The starting design was a 94-residue minibinder that laid its second and third helices against a HEAT repeat domain-containing protein from Cystobacterineae.

Starting binder: GVTLDELREAYKEVVKGAYRMIEIVANKGKGSGRNPHDIMEEIKYLIRMASDLQDIAYEKAEDDDEELEEMYDTLDELYMRLVNAYEQYFALFQ

Target: MARHRWRKREIHPARLAMLERALRGGDPKLNPQQAAKALARTREGLRLLAQVGSSPGAPEPRQAALYEFSFTNLASWHLVLLRRVFANPHEAPDIRAQAAEALGCHYAGYRYRWQRRYRRLVEALERGLEDPAPEVRFWSIYALTCMEEAQVLPRLRLIAATDTARCPGMWTLRQEALWAIGKFEGQDLDPTTL

In silico complex, binder last:
Amino acid sequence: MARHRWRKREIHPARLAMLERALRGGDPKLNPQQAAKALARTREGLRLLAQVGSSPGAPEPRQAALYEFSFTNLASWHLVLLRRVFANPHEAPDIRAQAAEALGCHYAGYRYRWQRRYRRLVEALERGLEDPAPEVRFWSIYALTCMEEAQVLPRLRLIAATDTARCPGMWTLRQEALWAIGKFEGQDLDPTTL
Amino acid sequence: GVTLDELREAYKEVVKGAYRMIEIVANKGKGSGRNPHDIMEEIKYLIRMASDLQDIAYEKAEDDDEELEEMYDTLDELYMRLVNAYEQYFALFQ
Repeated sequence: MARHRWRKREIHPARLAMLERALRGGDPKLNPQQAAKALARTREGLRLLAQVGSSPGAPEPRQAALYEFSFTNLASWHLVLLRRVFANPHEAPDIRAQAAEALGCHYAGYRYRWQRRYRRLVEALERGLEDPAPEVRFWSIYALTCMEEAQVLPRLRLIAATDTARCPGMWTLRQEALWAIGKFEGQDLDPTTL
Repeated sequence: GVTLDELREAYKEVVKGAYRMIEIVANKGKGSGRNPHDIMEEIKYLIRMASDLQDIAYEKAEDDDEELEEMYDTLDELYMRLVNAYEQYFALFQ
């Protein structure tokens, strides 16, 4: 049996170069999202996605790269990059929001919560609850809830009472905060009905 | 690490979970008893597991290993179907 289809984790240099052009918006037939999906299936592609997502540049390639990290089991160095992206206030809000989502997914159930780098991430996400951009606030609520950081409950109650902004492509900050409060109280609420 | 029996058991659970989540998304989440965050989180988890199990199957496969080749091909298909399901479900909130 030929094994070349079994080797999709390895990628020919010419194909990697073509997908990199497409990721950066330079291919008329493949958009950055399609390129990122193909790259995410390969070891060298994941390295490229981390470089693009963590480096200054056009937002569409960066968001496409970071989006894929919600579907990938991440190595420690990927997590370092995501934490730096989220903590940087000069990053675009949709980039920071995408990083927060991926961090929440990865740190759900994290056992070493006493670690300094973990506590710094929690502090950054707590500041994200007051970010001017609704998508940063929304995904900070999500991440802190998945990470089971219950000390944020008083802040969540204030958001639920006062924050009617909508996260693009999702629901309101009020709804997300009510979902999060419910989760901490052992409830399984549907935020779209709140 | 992972034994062949462990791979087989994990594979069965991922396949069952994937078909279940694909059906839940086809019904727009109705009747599932699950909130949207839980649905999206499970789909993402299953995508990650499908990818990991493909790698394990590839690493364990010997030449002409029909069982592991079938497992790999099925996981490849389900990976893409789950990504599509995730994006279809996410679009409901536009």

At one end of the interface, binder H37 sat among the target's aromatic side chains. Binder K44 met target E101 in the middle, and at the other end acidic binder residues faced the target's basic N-terminal stretch. All structures and binding effects described here were computed, not measured.

## Mutant 1: F to V at position 93

Binder F93 lay against target M170, W171 and T192, its backbone hydrogen-bonded to R166. In the prediction, valine seemed to hurt binding. It kept only the W171 contact, probably being too short to span this patch.

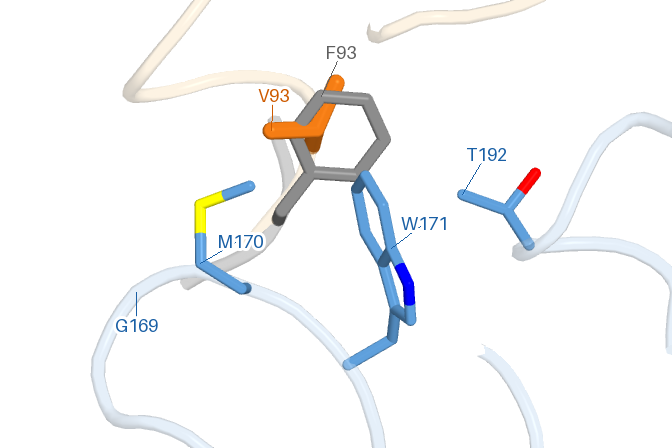
F to V at position 93 near target M170, W171 and T192, with the old side chain gray, the new one orange and target residues blue. Here and below, any dashes link polar atoms that lie close in one sampled model; the text counts only contacts that most of the models share.

## Mutant 2: F to Y at position 90

Binder F90 rested on target M170. The computed verdict on tyrosine was that it made little difference. Its ring still met M170, suggesting that the hydroxyl added little, and F90 was retained.

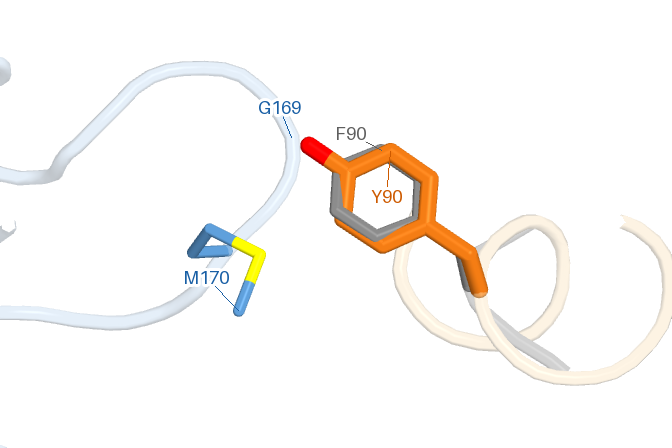
F to Y at position 90, with target G169 and M170.

## Mutant 3: E to D at position 41, K to G at position 44

Binder E41 and K44 both hydrogen-bonded to target Y142, and K44 also touched target F71 and C105 and formed a salt bridge with E101. With both changes made, binding was predicted to be severely compromised. No reliable pose emerged. Losing the lysine's contacts and placing a flexible glycine in a helix were plausible causes, but neither change was tested alone.

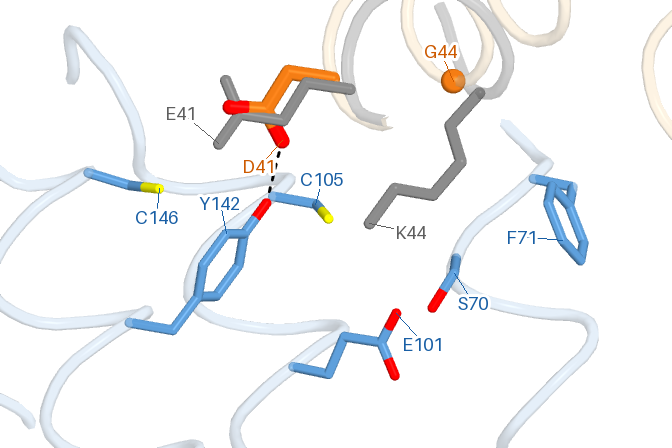
E to D at position 41 and K to G at position 44, with target F71, E101 and Y142.

## Mutant 4: H to F at position 37

Binder H37 nestled among target F138, Y142, W171 and W179 and hydrogen-bonded to E176. With phenylalanine installed, the design was expected to be a far inferior binder. It could not be placed with confidence, suggesting that this aromatic pocket also needed a polar partner for E176.

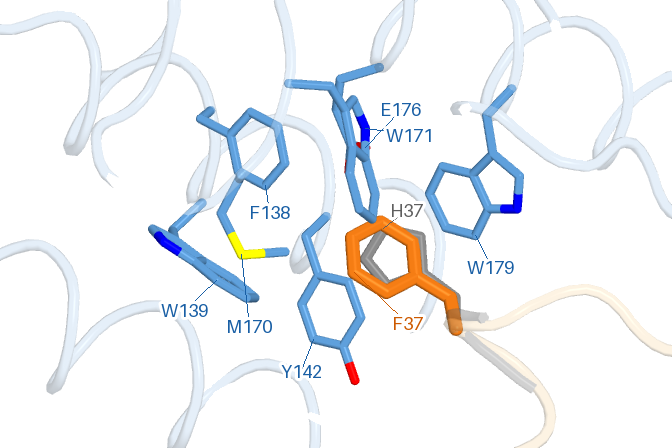
H to F at position 37, with target Y142, W171, E176 and W179.

## Mutant 5: K to R at position 44

Binder K44 reached past target F71 and C105 to E101 and Y142. The arginine mutant was modelled as likely looser than the best design so far. Arginine kept those contacts and added target S70, while binder R48 lost its hydrogen bond to the S70 backbone. The bulkier group may have crowded its neighbor.

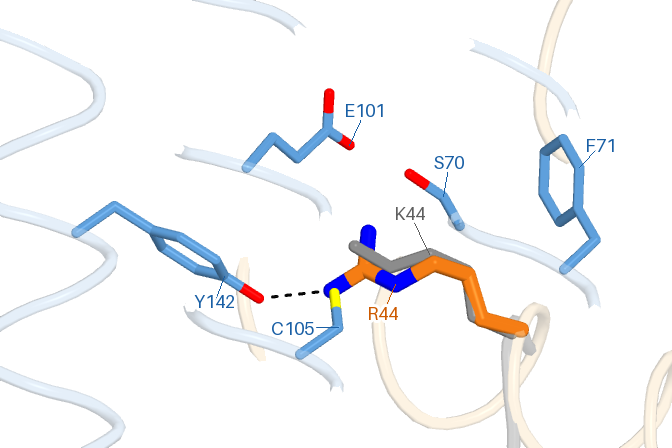
K to R at position 44, with target S70, F71 and E101.

## Mutant 6: N to Y at position 35, E to Y at position 62

Both positions lay in binder loops. N35 hydrogen-bonded to target D188 and touched L189 and D190, whereas E62 only grazed target R3. Predicted association was strongly disfavored relative to the best design so far. No dependable complex resulted. The more engaged N35 was the likelier source of the loss, although the changes were not separated.

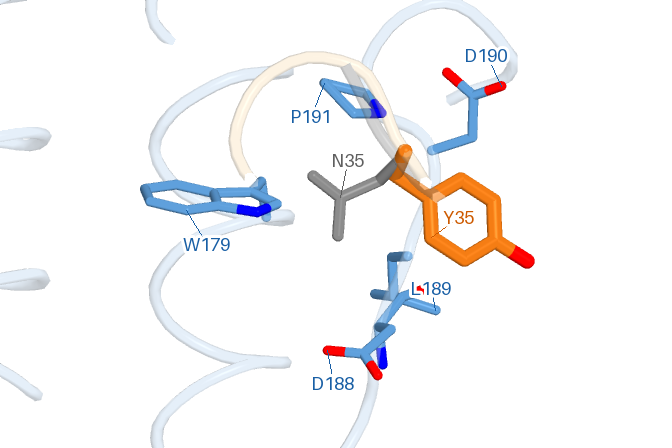
N to Y at position 35, with target D188, L189 and D190.

## Mutant 7: Y to L at position 72

Binder Y72 leaned on target W6 and hydrogen-bonded to its backbone. Leucine appeared to weaken modelled binding. Lacking both ring and hydroxyl, it made no lasting target contact, which probably explained the decline.

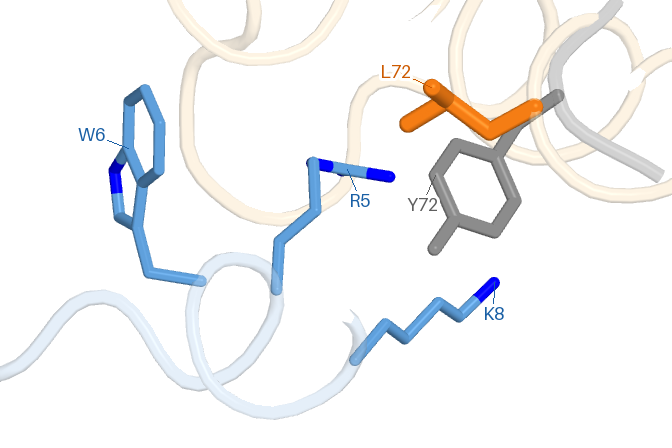
Y to L at position 72, with target R5, W6 and K8.

## Mutant 8: P to A at position 36, Y to K at position 79

Binder P36 touched target W171 and D190, and binder Y79 lay against target R41. The pair was computed to be beneficial and was carried forward. A36 kept the W171 contact and formed a backbone hydrogen bond to D190, while K79 had no steady partner in this model. Alanine has the backbone NH that proline lacks, a possible advantage, but neither change could be credited alone.

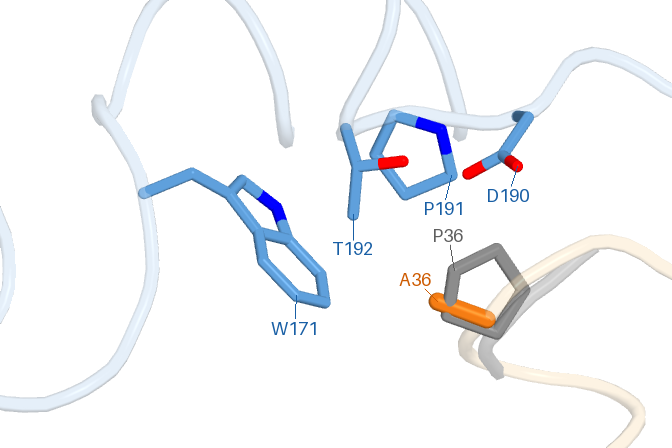
P to A at position 36, with target W171 and D190.

## Mutant 9: E to Y at position 87

Binder E87 formed a salt bridge with target K37 and a hydrogen bond with Y67. Tyrosine here would, by the prediction, greatly impair binding. No trustworthy pose was found, perhaps because a bulky neutral ring could not replace the charge pairing.

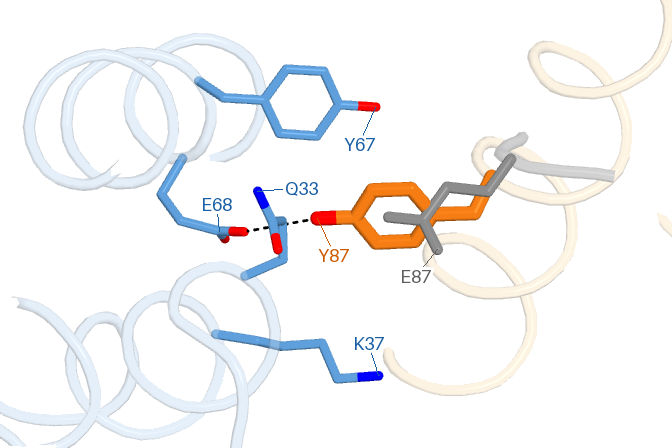
E to Y at position 87, with target K37 and Y67.

## Mutant 10: A to K at position 36

Binder A36 began the second helix, against target W171 and D190. With lysine in place, a much poorer binder was predicted. K36 lost both contacts and touched target T192 instead. The site apparently suited compact residues such as alanine or proline.

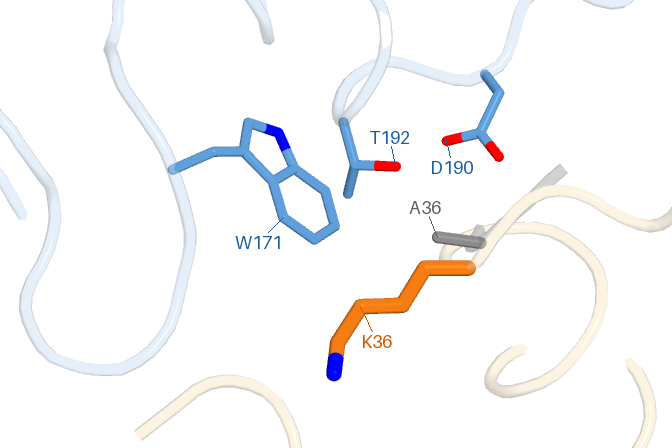
A to K at position 36, with target W171, D190 and T192.

## Mutant 11: K to F at position 44, Y to L at position 58

Binder K44 paired with target E101 and touched S70, F71 and C105, while binder Y58 rested on target W6. Binding was expected to be far looser than for the best design so far. Both replacements kept that packing, and L58 added a backbone hydrogen bond to target R3, but the E101 salt bridge vanished. That loss was a likely cause, though a cost from L58 could not be excluded.

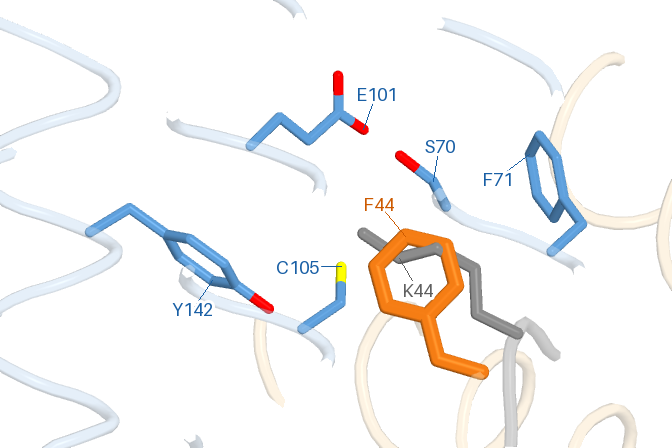
K to F at position 44, with target F71, E101 and C105.

## Mutant 12: R to K at position 48, F to M at position 93

Binder R48 ran along target F71, T72 and N73 and hydrogen-bonded to the S70 backbone. Binder F93 touched target W171 and T192. Computed association was disfavored relative to the best design so far. M93 kept its contacts, but K48 lost the S70 bond. Arginine's reach may have mattered, although the two effects were not isolated.

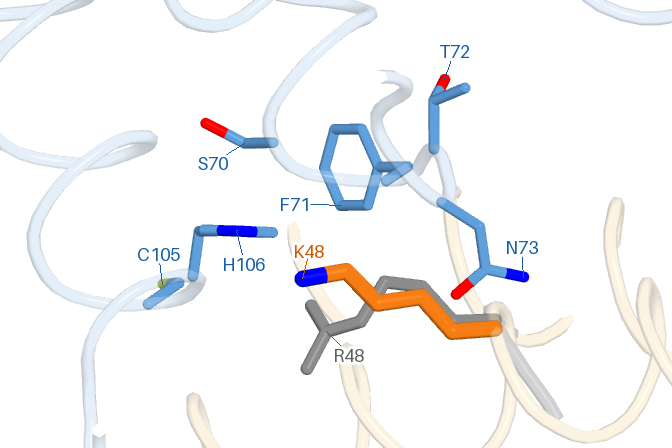
R to K at position 48, with target S70, F71, T72 and N73.

## Mutant 13: D to Y at position 64

Binder D64 sat in a loop without a consistent target partner. Tyrosine seemed neutral for predicted binding and was not kept. It too found no partner, which probably explained the indifference.

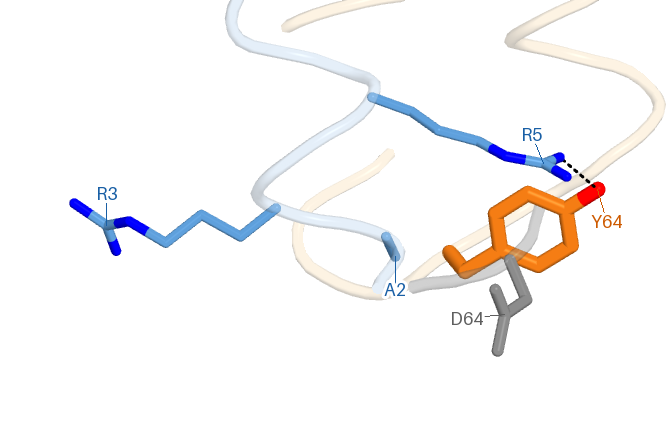
D to Y at position 64, with target A2, R3 and R5.

## Mutant 14: I to A at position 47

Binder I47 pressed against target F71. The modelled verdict on alanine was favorable, and it was carried forward. A47 still touched F71, while binder R48 gained packing with target S70 and C105 and gave up N73. The smaller side chain may have let the helix settle more snugly.

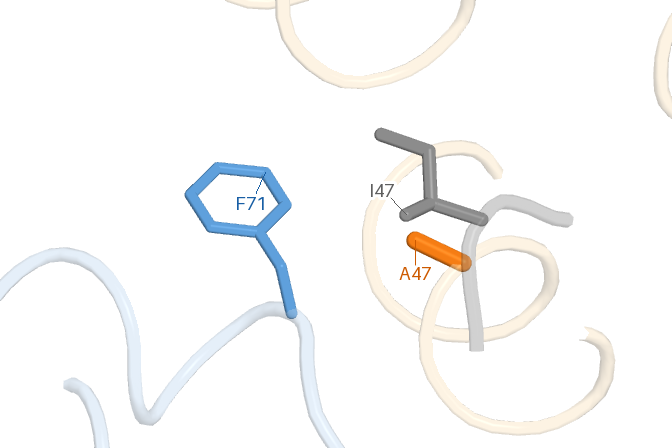
I to A at position 47, with target F71.

## Mutant 15: E to N at position 41

Binder E41 now lay against target Y142 and formed a salt bridge with K183. Asparagine was predicted to improve binding and was adopted. N41 gave up the salt bridge but both touched and hydrogen-bonded to Y142, suggesting that a short neutral amide fitted better than an acid.

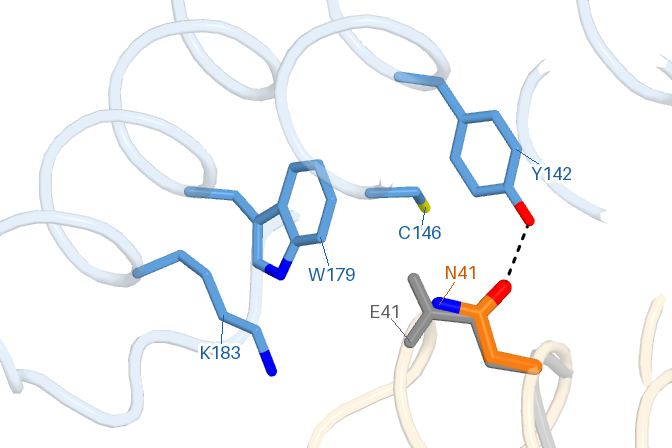
E to N at position 41, with target Y142 and K183.

## Mutant 16: D to L at position 52

Binder D52 touched and hydrogen-bonded to target N73. With leucine installed, the design was expected to be a superior binder, and the change was kept. L52 met N73 without the hydrogen bond. The contacts did not clearly explain the gain, though leucine favors helices more than aspartate does.

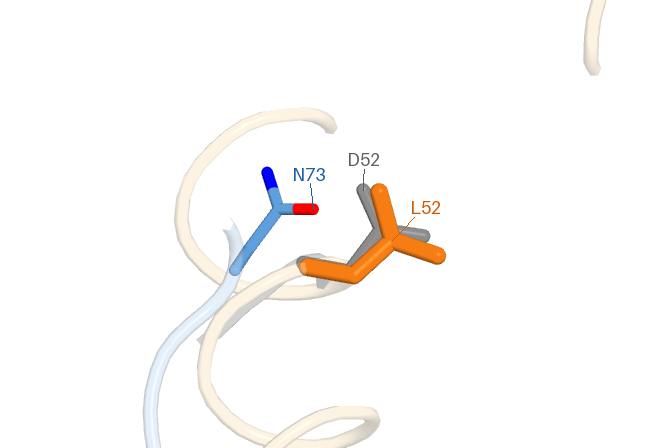
D to L at position 52, with target N73.

## Mutant 17: Q to F at position 94

The binder's terminal Q94 touched target G169 and hydrogen-bonded to its backbone. The mutant was modelled as on par with the best design so far, so Q94 stayed. F94 spread over target G169, M170 and W171, perhaps just offsetting the lost hydrogen bond.

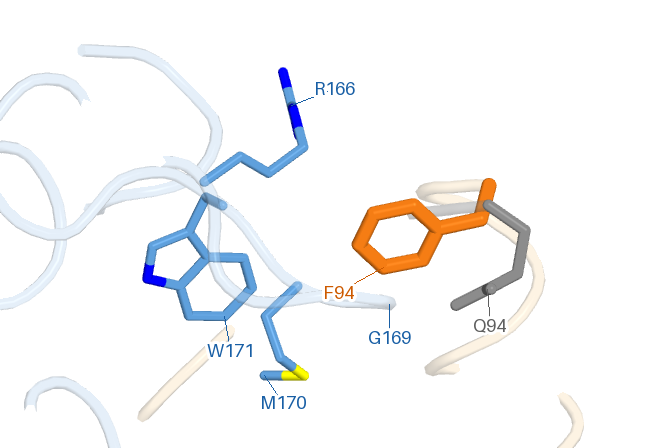
Q to F at position 94, with target G169, M170 and W171.

## The best design and the target's preferences

Mutant 16 was the best overall, carrying A36, N41, A47, L52 and K79. It was predicted to bind far better than the starting design, with a confidently modelled interface.

Final binder: GVTLDELREAYKEVVKGAYRMIEIVANKGKGSGRNAHDIMNEIKYLARMASLLQDIAYEKAEDDDEELEEMYDTLDELKMRLVNAYEQYFALFQ

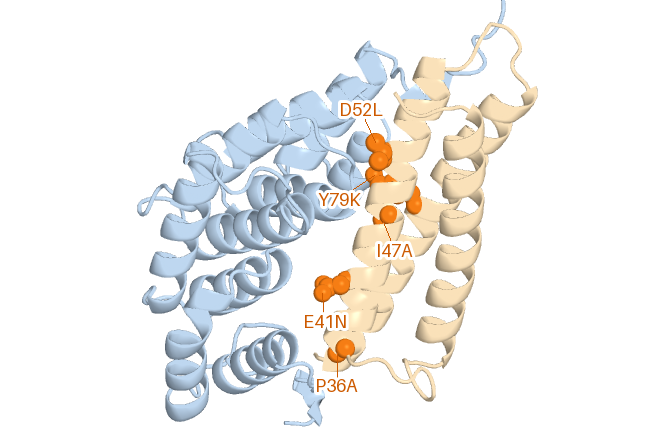
The final complex, with the target pale blue, the binder pale orange and side chains that differ from the start as orange spheres.

The predictions favored a binder anchored by specific polar contacts: histidine at 37 for target E176, lysine at 44 for target E101, and glutamate at 87 for target K37 and Y67. They also favored aromatic rings at binder positions 72 and 93, against target W6 and W171 respectively. Paired changes gave less certain support for binder N35 and R48.

Along the binder's second helix, the models preferred small residues at 36 and 47, a neutral amide at 41 and leucine at 52. Positions 64, 90 and 94 tolerated the aromatic replacements tried. The predictions argued against a long lysine at 36, against shrinking the rings at 72 or 93, and against replacing the polar anchors with phenylalanine or tyrosine.